The target was the small subunit of nitrite reductase (NADH) from Actinomycetes.

Target sequence: MTVLNDVQVWTTACAYDRLIPGRGVGVLLDDGTQAALFRLDDGSVHAVGNIDPFSGAAVLSRGIVGDRGGRATVQSPLLKQAFALDDGSCLDDPRVSVPVYQVRVTPEGEIQIAA

Starting antibody Fv, numbered sequentially along each chain: VH: QVQLVQSGAEVKKPGSSVKVSCKASGGIISRFAISWVRQAPGQGLEWMGWILPILDAKNYAQKFQGRVIITADESSNTAYMELNSLKSEDTAVYYCAKAKEREDDGDYSIPGEPLDIWGQGTMVTVSS VL: DIVLTQTPLSLPVSLGDQASISCRSSQSIVFSNGDTLFHWYLQKPGQSPKLLIYKVSNRFSGVPDRFSGSGSGTDFTLKISRVEAEDLGVYFCSQASPPLELTFGAGTKLELK

Co-folded model of the target and the binder:
Amino acid sequence: MTVLNDVQVWTTACAYDRLIPGRGVGVLLDDGTQAALFRLDDGSVHAVGNIDPFSGAAVLSRGIVGDRGGRATVQSPLLKQAFALDDGSCLDDPRVSVPVYQVRVTPEGEIQIAA
Amino acid sequence: QVQLVQSGAEVKKPGSSVKVSCKASGGIISRFAISWVRQAPGQGLEWMGWILPILDAKNYAQKFQGRVIITADESSNTAYMELNSLKSEDTAVYYCAKAKEREDDGDYSIPGEPLDIWGQGTMVTVSS
Amino acid sequence: DIVLTQTPLSLPVSLGDQASISCRSSQSIVFSNGDTLFHWYLQKPGQSPKLLIYKVSNRFSGVPDRFSGSGSGTDFTLKISRVEAEDLGVYFCSQASPPLELTFGAGTKLELK
Repeated sequence: MTVLNDVQVWTTACAYDRLIPGRGVGVLLDDGTQAALFRLDDGSVHAVGNIDPFSGAAVLSRGIVGDRGGRATVQSPLLKQAFALDDGSCLDDPRVSVPVYQVRVTPEGEIQIAA
Repeated sequence: QVQLVQSGAEVKKPGSSVKVSCKASGGIISRFAISWVRQAPGQGLEWMGWILPILDAKNYAQKFQGRVIITADESSNTAYMELNSLKSEDTAVYYCAKAKEREDDGDYSIPGEPLDIWGQGTMVTVSS
Repeated sequence: DIVLTQTPLSLPVSLGDQASISCRSSQSIVFSNGDTLFHWYLQKPGQSPKLLIYKVSNRFSGVPDRFSGSGSGTDFTLKISRVEAEDLGVYFCSQASPPLELTFGAGTKLELK
């Protein structure tokens, strides 16, 4: 078991009410990681890596949110590959995935992301 | 009909920076995926990076990470490539080139499509 | 990273000859959407490169039908059925692969004997 540090760093991204269901926001985390944050129609929030591995560009927050087989997805605006928001897997190429980050909504109504 | 016109030749000292411009006419720069490609004297072509301004997207070749900055200015319809910490081996002709539009997706071009329009090239000479 | 190896590096010809240029990729260059982002460019002396063939076999607008491209997987070929003086110059193959990094072959110089 490798234990880096038990302290988890949470970055405040935005107010929950500022997210439009079906749209994404790019978030720069404290360690320089770029995350894409989404709010879905059911009220859930998800964060994945913002870098599209097929293009190398940080564009997934600008992708189209959708659904494939009951799984919420984001489709890259450049090359159109879809990534599942639950586990980051690419539905068009099983060898490829994006990172998934933990998210929470504070009692004050703010969304936070942990890298 | 689309043309890319680059800034003139430059002579630079090692350790300095150069910024080459690439002005588009007959099209809107923000809709073009613009690549920068250089060619050292007597050598082949070397890709440096691309920008697609409409998506605020860019990617740089690993060799140039940290030294190259590619930008675009919509108001002047101009793309730029800045190369910092120049060395003598950076002596080359620098080209800008736009990616071809896909027939079925004609609103903007996509990086990876072939480079159908090239600028005339800008000679940058780095010498002591 | 993907390396493109062109052969030959120099191809001396007489006008009217058939010419064939090979480009070999170190890895297969097929995107998941089925596109093969493999292209050919011609650079004539003192000029910028010009697009000749795109996506393996498609002739760009204005390119004569004496030029043809073929290939799949790792092996690609450009053929010129009858070389004309305007065809002289350096031919570069290129590819784009995830994460949309572009690479070029070293070039093949088509020149008169």

All structures and binding outcomes here were computed rather than measured.

## Trial 1: Heavy-chain Pro111

The first substitution put arginine in place of heavy-chain Pro111, a CDR-H3 residue that grazed the target's Leu78. The variant was predicted to bind far less tightly than the starting design, which stayed the current lead. It could not be placed reliably on the target. A long, charged side chain probably suited the leucine poorly, and the loop may have needed proline's rigidity.

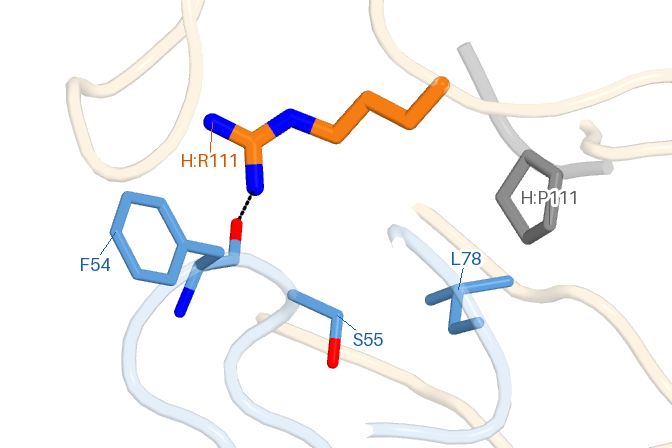
Arginine (orange) in place of heavy-chain Pro111 (gray), with the target's Phe54, Ser55 and Leu78 in blue. Only one of the repeated predictions is pictured each time, with dashes for its possible hydrogen bonds; the description keeps to bonds found in a majority of the models.

## Trial 2: Light-chain Pro99

Tyrosine went in place of light-chain Pro99, which rested against the target's Ser55 from CDR-L3. According to the prediction, this made the binder worse at holding the target, and it was dropped. Tyrosine still met Ser55, but heavy-chain Trp50 and Asn59 lost that residue, and light-chain Pro98 lost the target's Phe54. The larger ring may have unsettled its neighbors.

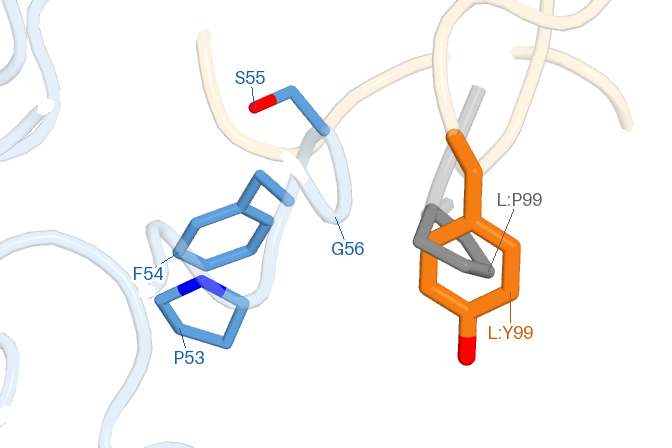
Tyrosine in place of light-chain Pro99, with target residues Pro53 through Gly56.

## Trial 3: Heavy-chain Lys58 and Tyr108

This trial put tyrosine in place of heavy-chain Lys58 and phenylalanine in place of heavy-chain Tyr108. The old lysine brushed the target's Gly56 and Ala57, and the old tyrosine its Pro77. The pair was computed to be favorable for binding and entered the current lead. Both new residues kept the same faint contacts, leaving the gain unexplained and neither substitution individually credited.

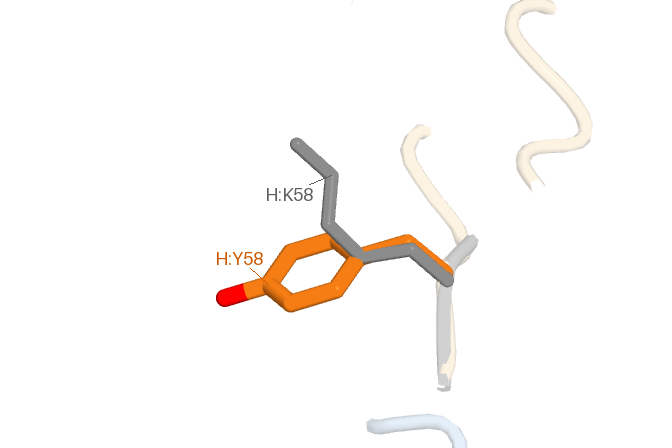
Tyrosine in place of heavy-chain Lys58, with no target residue close enough to draw.

## Trial 4: Heavy-chain Ile110

Valine went in place of heavy-chain Ile110, which skimmed the target's Leu78 and Leu79 from CDR-H3. Predicted binding was about on par with that of the current lead, so isoleucine stayed. Valine skimmed the same leucines, while heavy-chain Asp56 settled against the target's Arg62. Such a marginal contact apparently tolerated a slightly smaller hydrophobic residue.

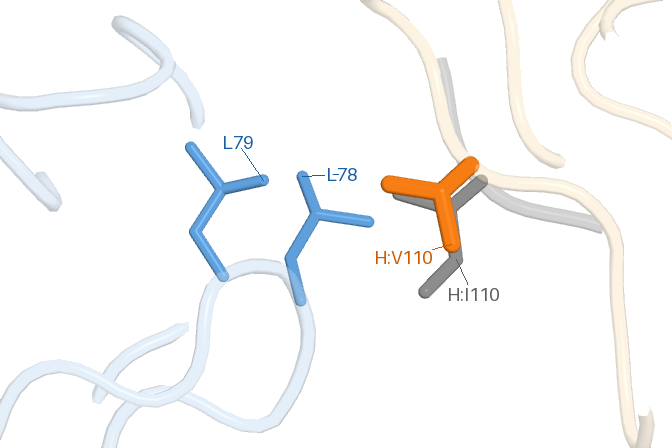
Valine in place of heavy-chain Ile110, with the target's Leu78 and Leu79.

## Trial 5: Heavy-chain Ala57 and light-chain Pro99

Methionine went in place of heavy-chain Ala57, which lightly touched the target's Ala57 and Val59, and histidine in place of light-chain Pro99, beside the target's Ser55. The variant was predicted to bind far less tightly than the current lead and was discarded. No dependable binding arrangement emerged. Both substitutions added bulk, and this trial could not separate their effects.

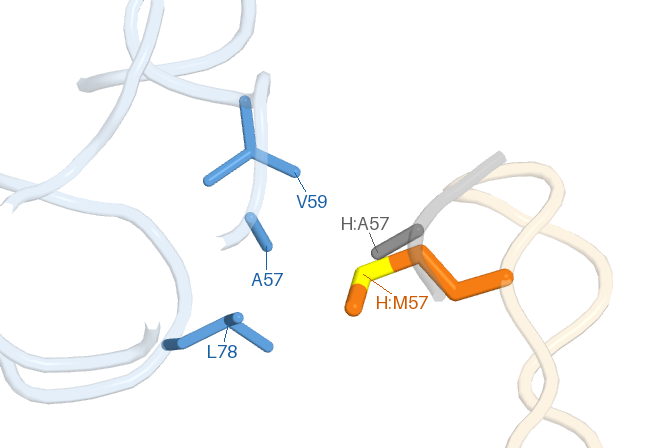
Methionine in place of heavy-chain Ala57, with the target's Ala57, Val59 and Leu78.

## Trial 6: Heavy-chain Trp50

Isoleucine went in place of heavy-chain Trp50, a CDR-H2 residue that lay against the target's Ala57 in the current lead. In the prediction, this left the binder much worse at holding the target, so tryptophan stayed. The variant's position on the target was uncertain. Isoleucine probably could not replace the broad, flat surface that tryptophan offered the target's loop.

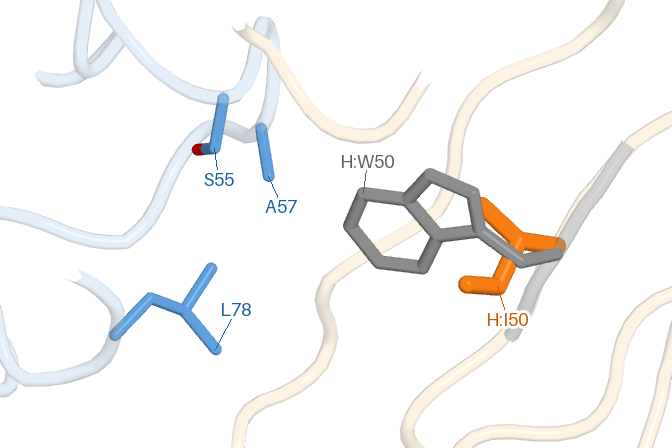
Isoleucine in place of heavy-chain Trp50, laid onto the earlier design's pose, with the target's Ser55, Ala57 and Leu78.

## Trial 7: Heavy-chain Ala57

Leucine went in place of heavy-chain Ala57, the CDR-H2 residue just within reach of the target's Ala57 and Val59. The computed effect on binding was strongly unfavorable, and leucine was dropped. The complex could not be modelled with confidence. Although leucine matched these nonpolar neighbors chemically, there may have been too little room for it.

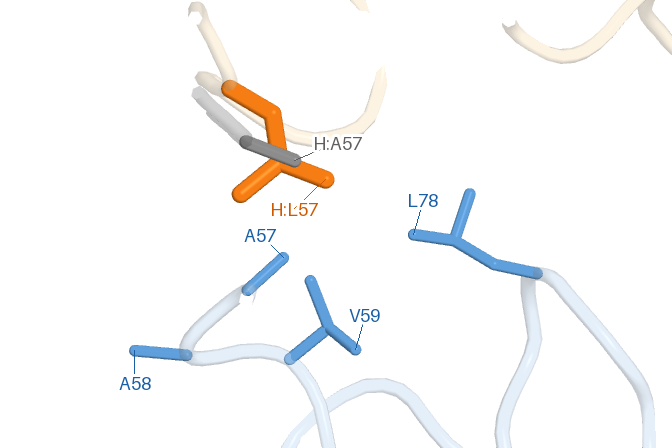
Leucine in place of heavy-chain Ala57, with the target's Ala57, Ala58, Val59 and Leu78.

## Trial 8: Heavy-chain Asp56 and light-chain Leu100

Tyrosine went in place of both heavy-chain Asp56, which formed a salt bridge with the target's Arg62, and light-chain Leu100, which nestled against its Ser55 and Leu79. Predicted binding was far weaker than that of the current lead, and neither was kept. No trustworthy structure of the complex resulted. Losing the charge pair, crowding the leucine's site, or both could have been responsible.

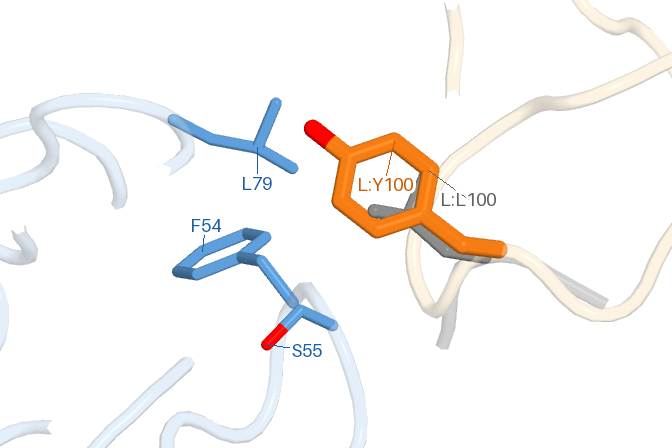
Tyrosine in place of light-chain Leu100, laid onto the earlier design's pose, with the target's Phe54, Ser55 and Leu79.

## Trial 9: Light-chain Pro99

Histidine in place of light-chain Pro99, next to the target's Ser55, was now tried alone. This variant was predicted to bind less tightly than the current lead, so proline stayed. Histidine kept the Ser55 contact and hydrogen-bonded to the backbone of the target's Pro53, but light-chain Pro98 lost the target's Phe54, as it had with tyrosine here. Proline probably held CDR-L3 in a useful shape.

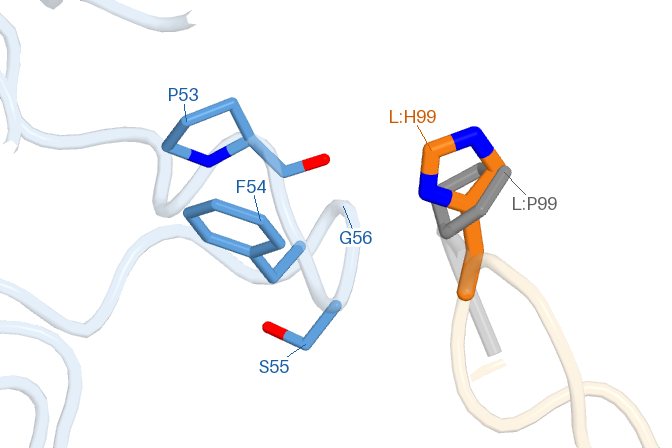
Histidine in place of light-chain Pro99, with target residues Pro53 through Gly56.

## Trial 10: Heavy-chain Asp56 and light-chain Phe31

Tryptophan went in place of heavy-chain Asp56, the partner of the target's Arg62, and isoleucine in place of light-chain Phe31, which leaned on the target's Leu79. According to the prediction, the pair made the binder worse at holding the target, and it was set aside. Tryptophan lay against Arg62 but could not form a salt bridge, while isoleucine made no lasting target contact. Either loss could have mattered.

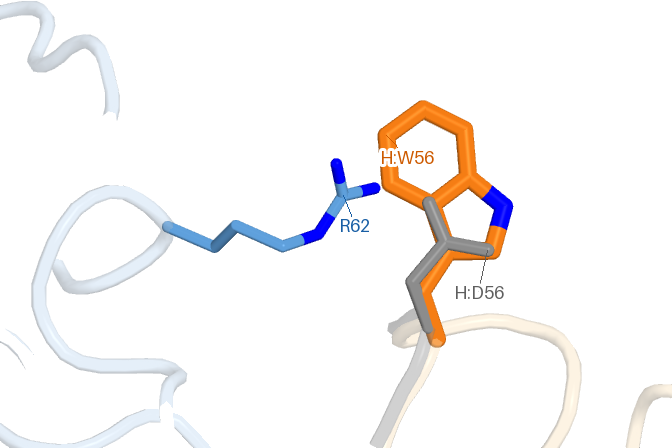
Tryptophan in place of heavy-chain Asp56, with the target's Arg62.

## Trial 11: Light-chain Glu101

Glutamine went in place of light-chain Glu101, a CDR-L3 residue with no persistent target contact. The substitution was computed to be favorable for binding and joined the current lead. Glutamine stayed clear of the target too, so contacts did not explain the gain. Removing a negative charge may have helped against a target that is acidic overall.

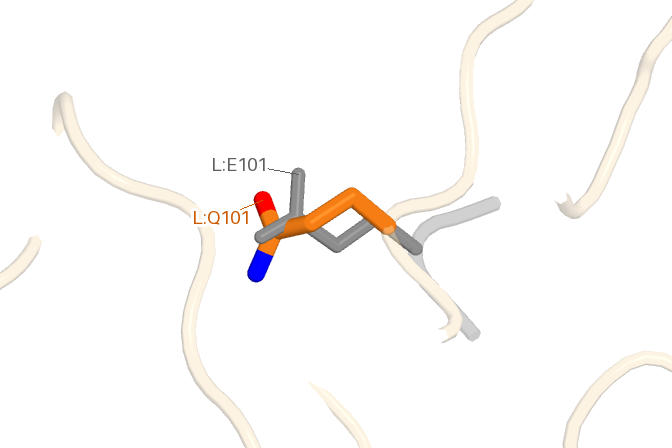
Glutamine in place of light-chain Glu101, with no target residue close enough to draw.

## Trial 12: Heavy-chain Asn59 and light-chain Ser32

Histidine went in place of heavy-chain Asn59, and aspartate in place of light-chain Ser32. The asparagine hydrogen-bonded to the backbone of the target's Ser55 and touched its Gly56, while the serine grazed its Asp92 and Asp93. Predicted binding was weaker than that of the current lead, and both were dropped. Histidine kept Gly56 but lost the hydrogen bond. Aspartate formed a salt bridge with the target's Arg95 but sat near the like-charged Asp93. The lost bond, the repulsion or both may have outweighed the new bridge.

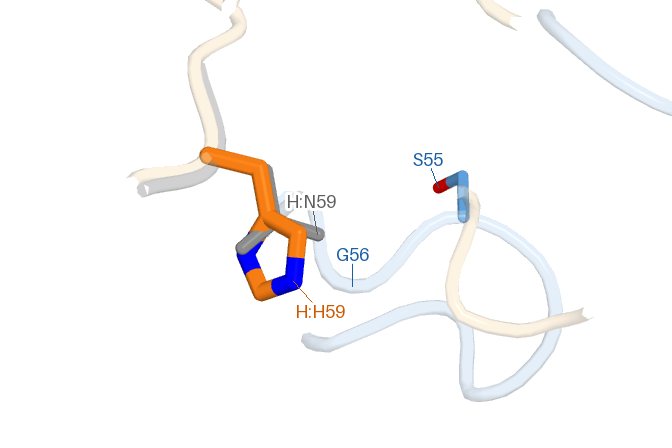
Histidine in place of heavy-chain Asn59, with the target's Ser55 and Gly56.

## Trial 13: Heavy-chain Phe32 and light-chain Ser32

Leucine went in place of heavy-chain Phe32, which had no regular target contact, and tyrosine in place of light-chain Ser32, at the edge of the target's Asp92 and Asp93. The variant was predicted to bind more tightly and became the current lead. Tyrosine reached from CDR-L1 across the target's Phe54, Gln81, Asp92 and Asp93 and hydrogen-bonded to Gln81. Leucine remained off the interface, and heavy-chain Trp50 lost the target's Ala57. Tyrosine's ring and hydroxyl plausibly suited this partly polar patch, though neither substitution was tested alone.

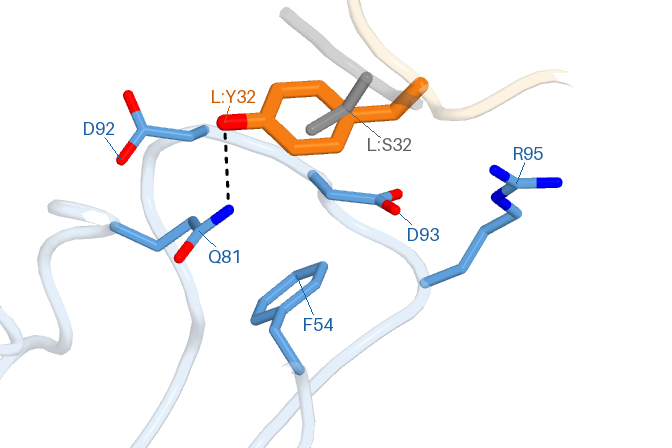
Tyrosine in place of light-chain Ser32, with the target's Phe54, Gln81, Asp92, Asp93 and Arg95.

## Trial 14: Heavy-chain Leu55 and light-chain Tyr32

Serine went in place of heavy-chain Leu55, which covered the target's Pro77 and Leu78, and phenylalanine in place of light-chain Tyr32, the hydrogen-bond partner of its Gln81. In the prediction, the binder became far worse at holding the target, so neither was kept.

Serine retained leucine's backbone hydrogen bond to the target's Arg62 but lost the hydrophobic contacts. Phenylalanine left the target's Phe54 and Gln81, touching its Asp92, Asp93 and Pro94. Heavy-chain Asp56 traded its Arg62 salt bridge for a backbone hydrogen bond, and light-chain Leu100 lost the target's Leu79. Together, the substitutions seem to have loosened both chains' grip.

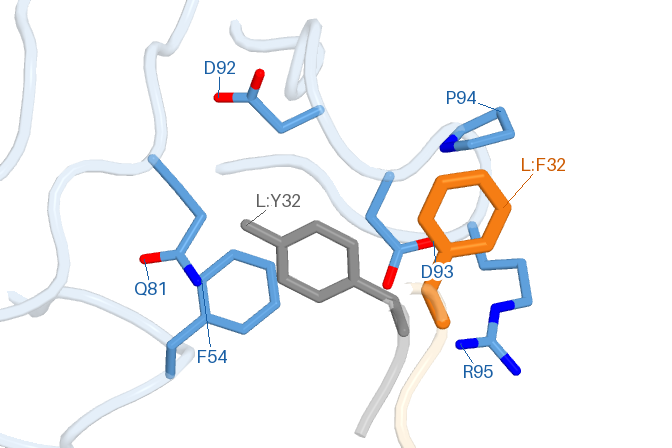
Phenylalanine in place of light-chain Tyr32, with the target's Phe54, Gln81 and Asp92 through Arg95.

## Trial 15: Heavy-chain Tyr58 and light-chain Tyr32

Glutamate went in place of heavy-chain Tyr58, which brushed the target's Gly56 and Ala57, and phenylalanine again in place of light-chain Tyr32, beside its Gln81. The computed effect on binding was unfavorable, and both tyrosines stayed. Glutamate kept the faint contacts. Phenylalanine touched the target's Phe54 and Gln81 but lost the hydrogen bond and both aspartates, while heavy-chain Trp50 lost the target's Ser55. The missing hydroxyl or the added charge could have been responsible.

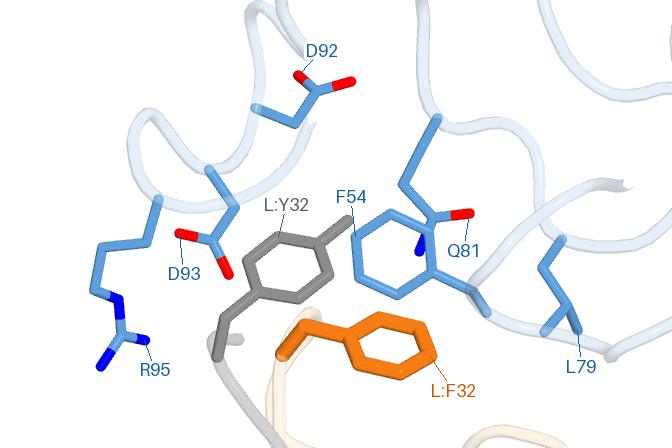
Phenylalanine in place of light-chain Tyr32, with the target's Phe54, Leu79, Gln81, Asp92, Asp93 and Arg95.

## Trial 16: Heavy-chain Ala57

Valine went in place of heavy-chain Ala57, which only just met the target's Ala57 and Val59. Predicted binding was far weaker than that of the current lead, so alanine stayed. Valine pressed more fully against both residues, but heavy-chain Trp50 lost the target's Ser55. As with leucine, and perhaps methionine, extra bulk here seemed to disturb the fit.

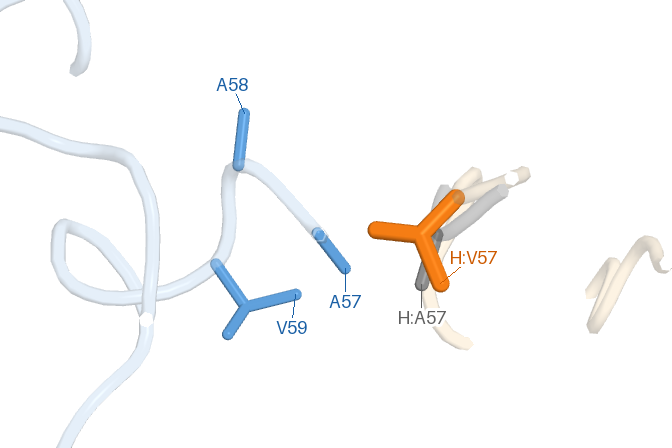
Valine in place of heavy-chain Ala57, with the target's Ala57, Ala58 and Val59.

## What the predictions favor

The best design came from trial 13 and was predicted to bind far better than the start, with a confidently modelled interface. It carried heavy-chain Leu32, Tyr58 and Phe108, and light-chain Tyr32 and Gln101.

Final sequence: VH: QVQLVQSGAEVKKPGSSVKVSCKASGGIISRLAISWVRQAPGQGLEWMGWILPILDAYNYAQKFQGRVIITADESSNTAYMELNSLKSEDTAVYYCAKAKEREDDGDFSIPGEPLDIWGQGTMVTVSS VL: DIVLTQTPLSLPVSLGDQASISCRSSQSIVFYNGDTLFHWYLQKPGQSPKLLIYKVSNRFSGVPDRFSGSGSGTDFTLKISRVEAEDLGVYFCSQASPPLQLTFGAGTKLELK

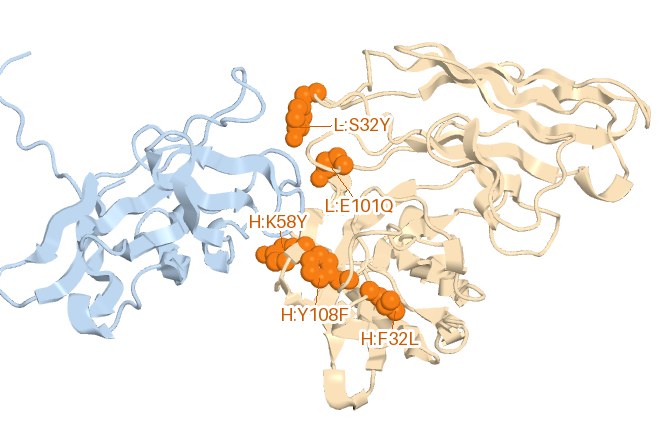
The final complex, with the target pale blue, the binder pale orange and side chains that differ from the start as orange spheres.

Around the target's Phe54 to Gly56 loop, the predictions favor a broad aromatic at heavy-chain 50, a backbone-binding asparagine at heavy-chain 59, and light-chain Phe31, Pro98, Pro99 and Leu100. They favor compact hydrophobic cover for the target's Pro77 to Leu79, from heavy-chain Leu55 and Pro111 and light-chain Leu100. The target's Arg62 appears to want an acidic partner at heavy-chain 56, and its Gln81 patch a ring with a hydroxyl at light-chain 32. Support for heavy-chain 55, 56 and 59 and light-chain 31, 32 and 100 came only from paired substitutions.

The predictions argue against enlarging heavy-chain Ala57, swapping heavy-chain Trp50 for a smaller aliphatic residue, or replacing light-chain Pro99 and heavy-chain Pro111 with bulky side chains. They also favor neutral glutamine over glutamate at light-chain 101 and, more tentatively, keeping negative charge away from the target's Asp93.